The binder covers a patch of a phage ABA sandwich domain-containing protein from an unclassified Bosea, where a helix leads through a loop into a β-sheet. Acidic side chains lie among aromatic and aliphatic ones, so the surface offers both charge pairing and nonpolar packing.

Target sequence: MISEILIDEVERGFGSDPRLDADTLRALGFTSKGDGHWHFEGMTIWNSSRSVTKSLDLVIALVEWRLPDLEWHSSGQKTPCARYTAVIRSGSELGRNFEGTATSPARALLGAFLRAVRAERHGE

Starting minibinder, 86 residues: SRREARRAEYRFLLGFTLARARFLQKWLDDMPDASEEDRREARRILRDARAVARDDSDDVDEQIERLRALNRRIRALIRRVRRAAA

Structure prediction before any mutation:
């Protein structure tokens, strides 16, 4: 279940957060097997070397695996307050935009991604 | 203005295409079972995206179409890679 509480924690938190990494992957449908990795429908995430609250590349992999028809951007620009934005959008004129704002590019894109997946699960 | 909107669309699409192409190259390089042909195509796509970025043409609509074509190539490659991984 992708709750608003989960999204808020992703966007408001700082740095790498292993508990939040696990909660996020579970909410996305991943399971942890005895091999030390996370698995869901042919995608594998190496638990020991990857963190969705830290790694922008890993979040991009999730977006491309789960939402390959959508476009995305994660800002590398920040204000002095280190606020980053990200967007996931349809390429069509009637598509929806999903935005995230967070303390890092990875967390911002992850926030946008969780909103997009939640919307898809609800048929939106 | 319409002109500003098209330039903003170009900048967004260019940034997306470059980031996506860089990710795709890294993803295939880290995949032991990826075919060499797919790895070469990922490298070509990144090279072609960078060529768009360095082109100083004033024809924004033409540049947008080049980026759209690159993204069709990227989506096709991703679909092939996902099928092989399944």
């Amino acid at each position: 279940m992708i709750s608003e509480i989960l999204i808020d924690e992703v966007e408001r938190g700082f740095g790498s957060d292993p508990r939040l990494d696990a909660d996020t992957l579970r909410a996305l449908g991943f399971t942890s097997k005895g091999d030390g990795h996370w698995h869901f429908e042919g995608m594998t995430i190496w638990n020991s070397s990857r963190s969705v609250t830290k790694s922008l590349d890993l979040v991009i992999a999730l977006v491309e695996w789960r939402l390959p028809d959508l476009e995305w951007h994660s800002s590398g620009q920040k204000t002095p307050c280190a606020r980053y934005t990200a967007v996931i959008r349809s390429g069509s004129e009637l598509g929806r935009n999903f935005e995230g704002t967070a303390t890092s590019p990875a967390r911002a894109l992850l926030g946008a991604f969780l909103r997009a997946v939640r919307a898809e699960r609800h048929g939106e | 203005s319409r002109r500003e909107a098209r330039r903003a669309e170009y900048r967004f699409l260019l940034g997306f295409t470059l980031a996506r192409a860089r990710f795709l190259q890294k993803w295939l390089d880290d995949m032991p079972d990826a075919s060499e042909e797919d790895r070469r195509e990922a490298r070509r796509i990144l090279r072609d995206a960078r060529a768009v970025a360095r082109d100083d043409s004033d024809d924004v609509d033409e540049q947008i179409e080049r980026l759209r074509a690159l993204n069709r190539r990227i989506r096709a490659l991703i679909r092939r890679v996902r099928r092989a991984a399944a």

On the binder's first helix, F12, F16 and A19 rest against the target's strands and F23 against its helix, while E9, R20 and K26 form salt bridges with target R89, E64 and D57, respectively. The binder's third helix adds R68, I78 and R82. All structures here are computer models, and all effects on binding are predicted from them, not measured. Each mutant is compared with the template, the best design so far, which is initially the starting minibinder.

The mutant F12Y/F16Q/I78M is predicted to bind far worse. In the template, F12 lies against target H73, V87 and R89, F16 against target E71 and W72, and I78 against target E64. The mutant cannot be placed reliably on the target. Trading a ring for a polar amide at position 16 is a plausible cause, but the replacements cannot be judged separately.

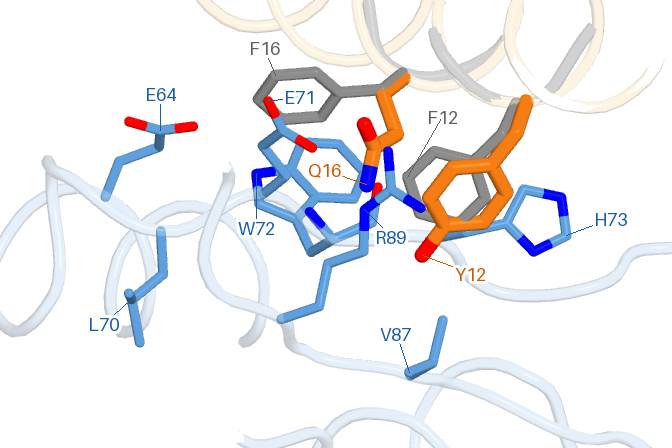
F12Y and F16Q overlaid on the template's pose near target E71, W72, H73 and R89, with old side chains gray, new ones orange and target residues blue. Here and below, any dashes link polar atoms that lie close in one sampled model; the text counts only contacts that most of the models share.

With L13N/F16V/R75D, predicted binding is much worse, and no dependable complex emerges. L13 and R75 only graze the target in the template. Valine may be too short to cover target E71 and W72 as F16 does, and the new aspartate may repel target D69.

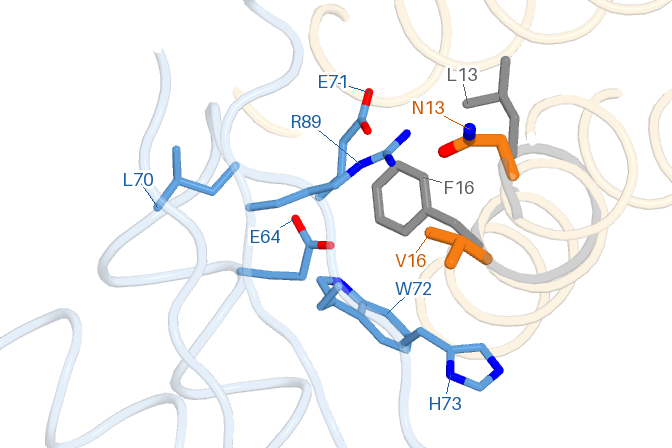
F16V and L13N on the template's pose, beside target E71, W72 and H73.

E9D/L13F is also predicted to bind far worse, and its position on the target is uncertain. Aspartate keeps the charge of E9 but is one methylene shorter, which could put target R89 out of reach. L13F, at the margin near target E71, could equally be responsible.

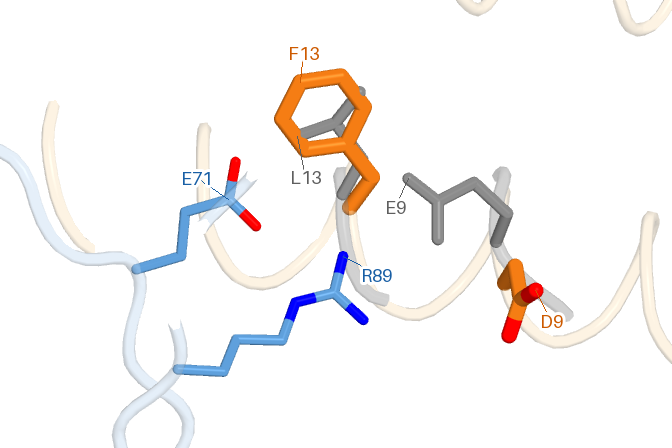
E9D and L13F on the template's pose, with target E71 and R89.

The replacements F23L/R68M/I78V make modelled binding much worse, leaving no convincing fit. Template F23 covers target I60, A61 and E64, I78 also meets target E64, and R68 pairs with target E71, though it lies near the like charge of target R89. Smaller side chains and a missing salt bridge may together loosen the interface.

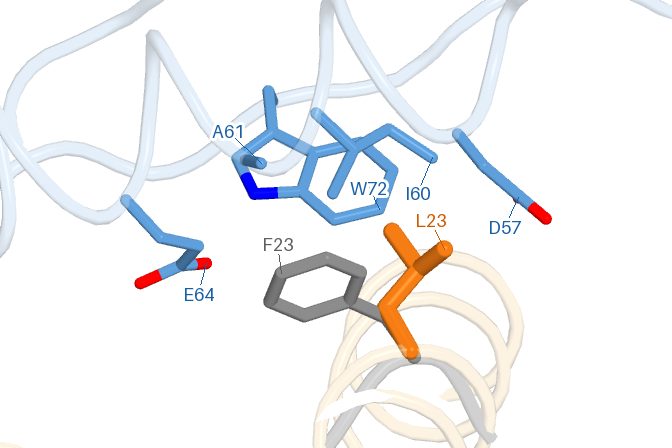
F23L on the template's pose, facing target I60, A61 and E64.

R82E alone is predicted to bind far worse. The arginine lies against target W65 and hydrogen-bonds to its backbone, whereas the mutant has no well-defined binding mode. Glutamate is shorter, cannot donate a hydrogen bond and brings negative charge near target E64, any of which could explain the loss.

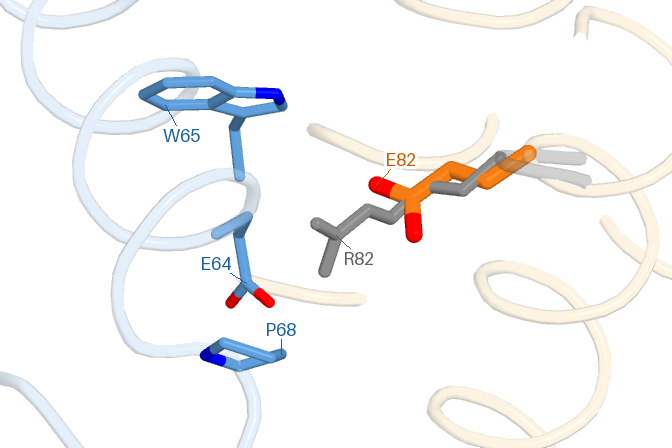
R82E on the template's pose, near target E64, W65 and P68.

The mutant F16W/F23W is predicted to bind better. W16 retains the contacts with target E71 and W72 and extends to H73. W23 still covers target I60, A61 and E64, and now also meets D57 and hydrogen-bonds to its backbone. An indole offers more surface than a phenyl ring, plus an NH donor. These gains apparently outweigh losing the E9 salt bridge and the hydrogen bond from R20 to the backbone of target P68. The two replacements share the credit, and both enter the template.

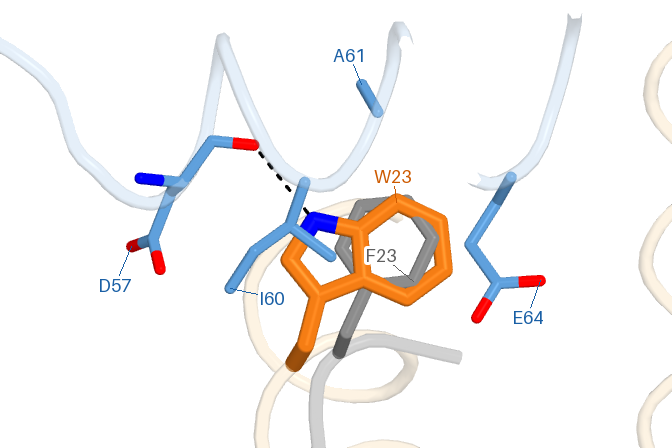
F23W among target D57, I60, A61 and E64.

For F12Y/A19L, the prediction is worse binding. Y12 stays against target H73 and hydrogen-bonds to R89, but gives up the packing of F12 against target E71 and R89. Leucine, although larger than alanine, hardly reaches target W72, suggesting that it fits this spot poorly. New contacts elsewhere, including a salt bridge from binder R79 to target D69, do not compensate.

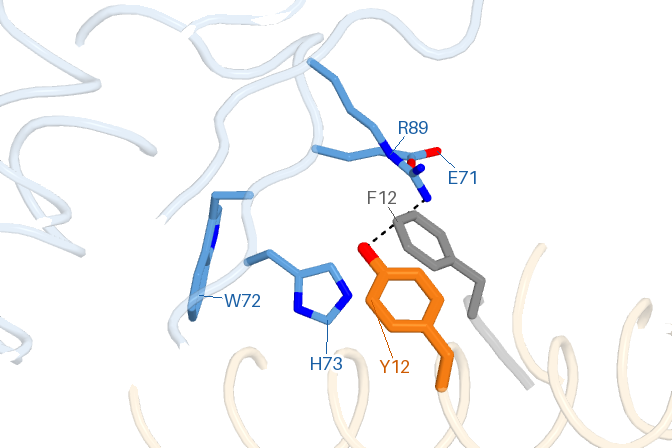
F12Y beside target E71, W72, H73 and R89.

F12H/W16R/R82G is expected to bind much worse. H12 and R16 hydrogen-bond to target E71 and the L70 backbone, respectively, but their predecessors' packing against target W72, H73 and R89 disappears, and glycine gives up the hold on target W65. The binder shifts, bringing its W27 and M31 against target D57 and R50. The new contacts seem a poor exchange for broad aromatic packing.

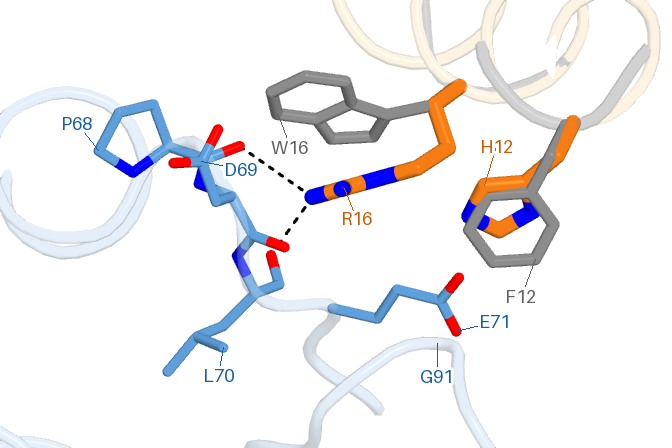
W16R and F12H near target L70 and E71, with the template overlaid on the mutant's pose.

The combination F12Y/R20K/R75L is predicted to bind far worse and yields no trustworthy arrangement. Template R20 both pairs with target E64 and lies against W72, a double role that lysine, lacking the flat guanidinium group, may not fill. The other replacements could also contribute.

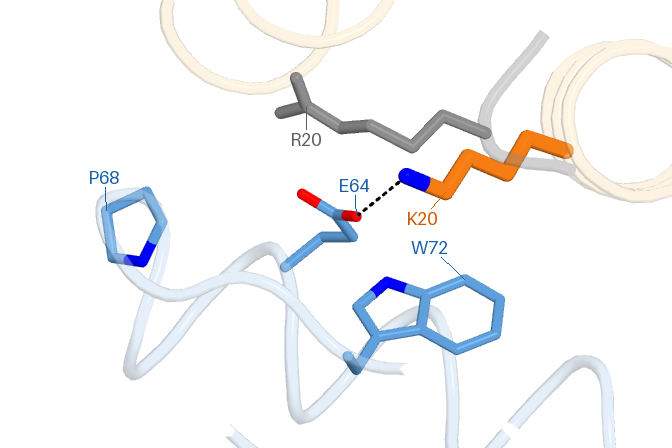
R20K with target E64, P68 and W72.

With A19L/K26E, expected binding is far worse, and the binder's placement is unresolved. K26E turns a salt bridge with target D57 into a likely repulsion, while leucine again replaces the small alanine that sits against target W72.

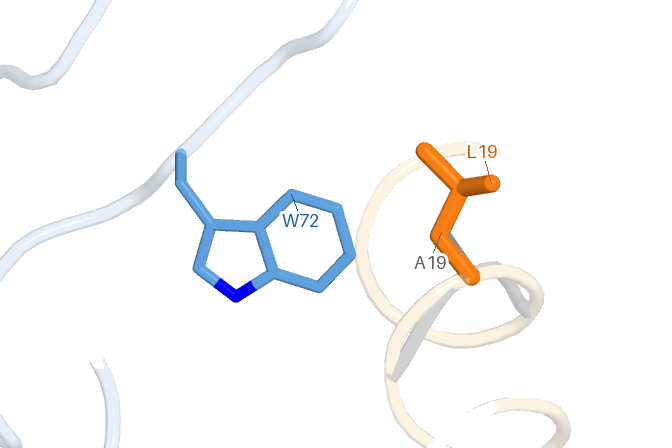
A19L on the template's pose, next to target W72.

The mutant R75K is predicted to bind far better. Arginine only brushes P68 and D69 in the target loop, whereas lysine forms a salt bridge with D69. Since the charge is unchanged, the gain probably reflects how the shorter side chain positions it. Elsewhere, F12 gains contact with target V87 and W16 loses contact with target H73. K75 joins the template.

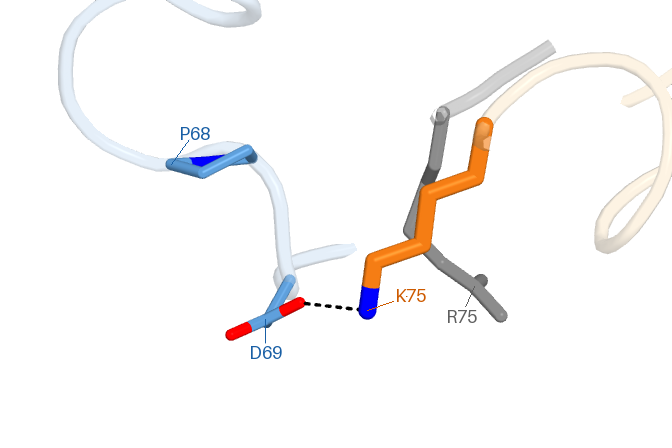
R75K beside target P68 and D69.

A19K/R82T makes predicted binding much worse. K19 keeps the contact with target W72 and adds a hydrogen bond to its backbone. T82 stays against target W65 and reaches M43 and T44, but loses the arginine's hydrogen bond, which in this template goes to the backbone of target E64. The binder moves, taking F12 off target H73, V87 and R89 and putting its D30 near the like charge of target D57. Local gains thus appear to cost the wider fit.

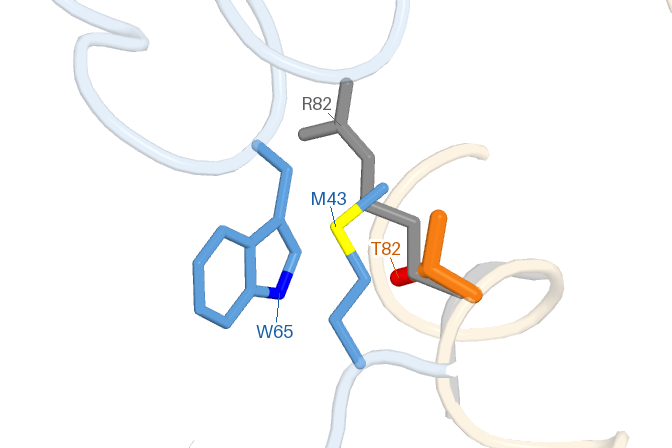
R82T near target M43 and W65, with the template overlaid on the mutant's pose.

W23R/D55S is predicted to bind far worse, with no reliable docking. Binder D55 lies in a loop without persistent target contact, so suspicion falls on W23R, which puts a flexible, charged side chain where the indole covers nonpolar target I60 and A61.

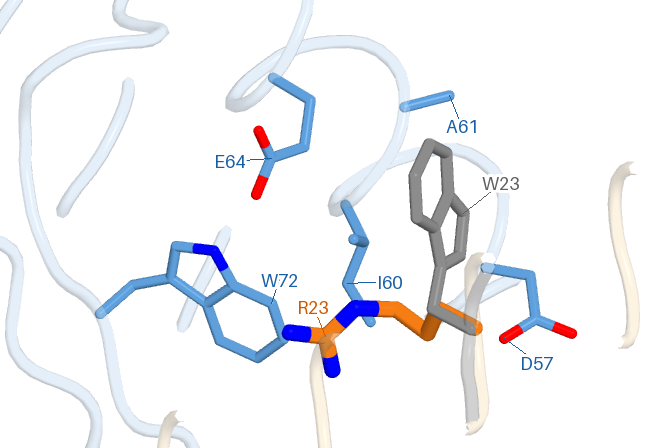
W23R on the template's pose, facing target D57, I60, A61 and E64.

For W23L, computed binding is likewise far worse, and no clear complex forms. Leucine is nonpolar, but it is smaller than tryptophan and its side chain cannot hydrogen-bond to the backbone of target D57. Hydrophobicity alone seems insufficient: this site appears to need a broad aromatic ring.

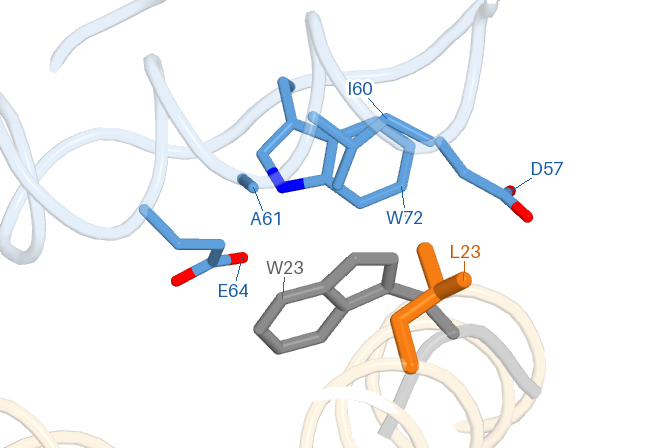
W23L with target D57, I60, A61 and E64.

L13F by itself is predicted to bind much worse. The faint contact of leucine with target E71 vanishes, and neighbouring F12 loses target V87. These small changes do not readily explain so large an effect.

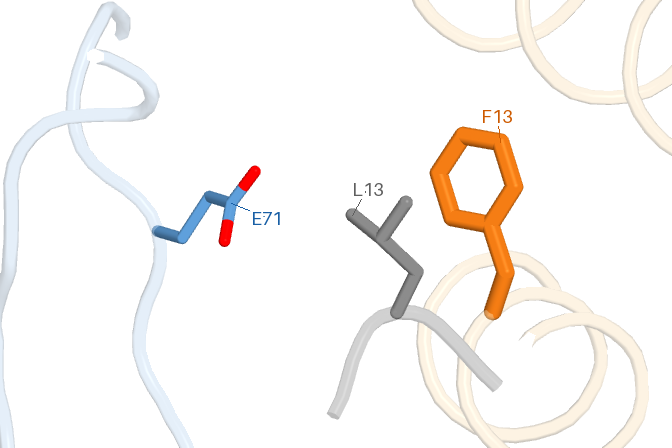
L13F near target E71.

The mutant F12Y/L13F/D30T is predicted to bind better. Y12 keeps target H73 and R89 but not V87, F13 skims target E71 as leucine did, and T30 loses the aspartate's marginal contact with target R50. The visible gain is at binder W16, which regains target H73 and hydrogen-bonds to the W72 backbone. Removing a negative charge near an acidic surface may also help, but the contacts do not settle why L13F is costly alone and acceptable in this company. All three replacements are kept.

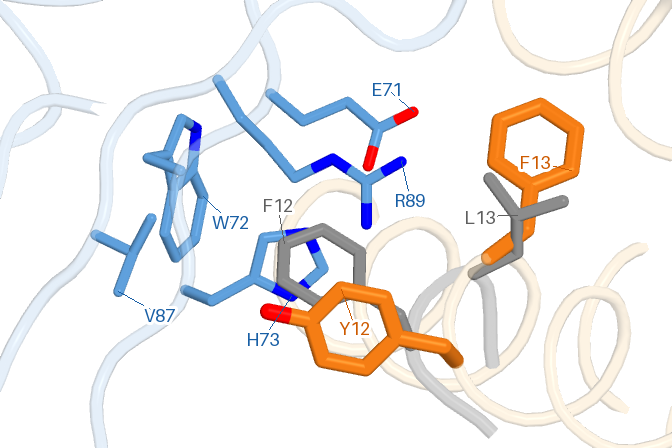
F12Y and L13F beside target E71, W72, H73, V87 and R89.

The best design therefore carries F12Y, L13F, F16W, F23W, D30T and R75K. It is predicted to bind far better than the starting minibinder, and its interface is modelled with confidence.

Final sequence: SRREARRAEYRYFLGWTLARARWLQKWLDTMPDASEEDRREARRILRDARAVARDDSDDVDEQIERLRALNRRIKALIRRVRRAAA

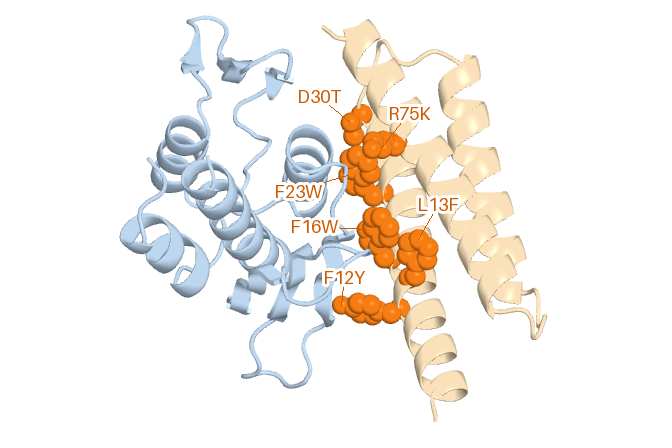
The whole final complex, with the target pale blue, the binder pale orange and side chains that differ from the start as orange spheres.

Against this target, the predictions favor an aromatic stripe along the binder's first helix: phenylalanine or, in the right context, tyrosine at 12 against target H73 and R89, tryptophan at 16 across target E71 to H73, and tryptophan at 23 on the target helix. A small alanine at 19 suits target W72, and I78 lies against target E64. Around this core they favor complementary charges of suitable reach, with binder E9, R20, K26 and K75 meeting target R89, E64, D57 and D69, respectively, and arginine at 82 holding target W65. They disfavor leucine at 23, glutamate at 82 and L13F on its own. Less certainly, because the evidence comes from combined replacements, they also disfavor nonaromatic residues at 16, bulk at 19 and acidic side chains at 26 or 75.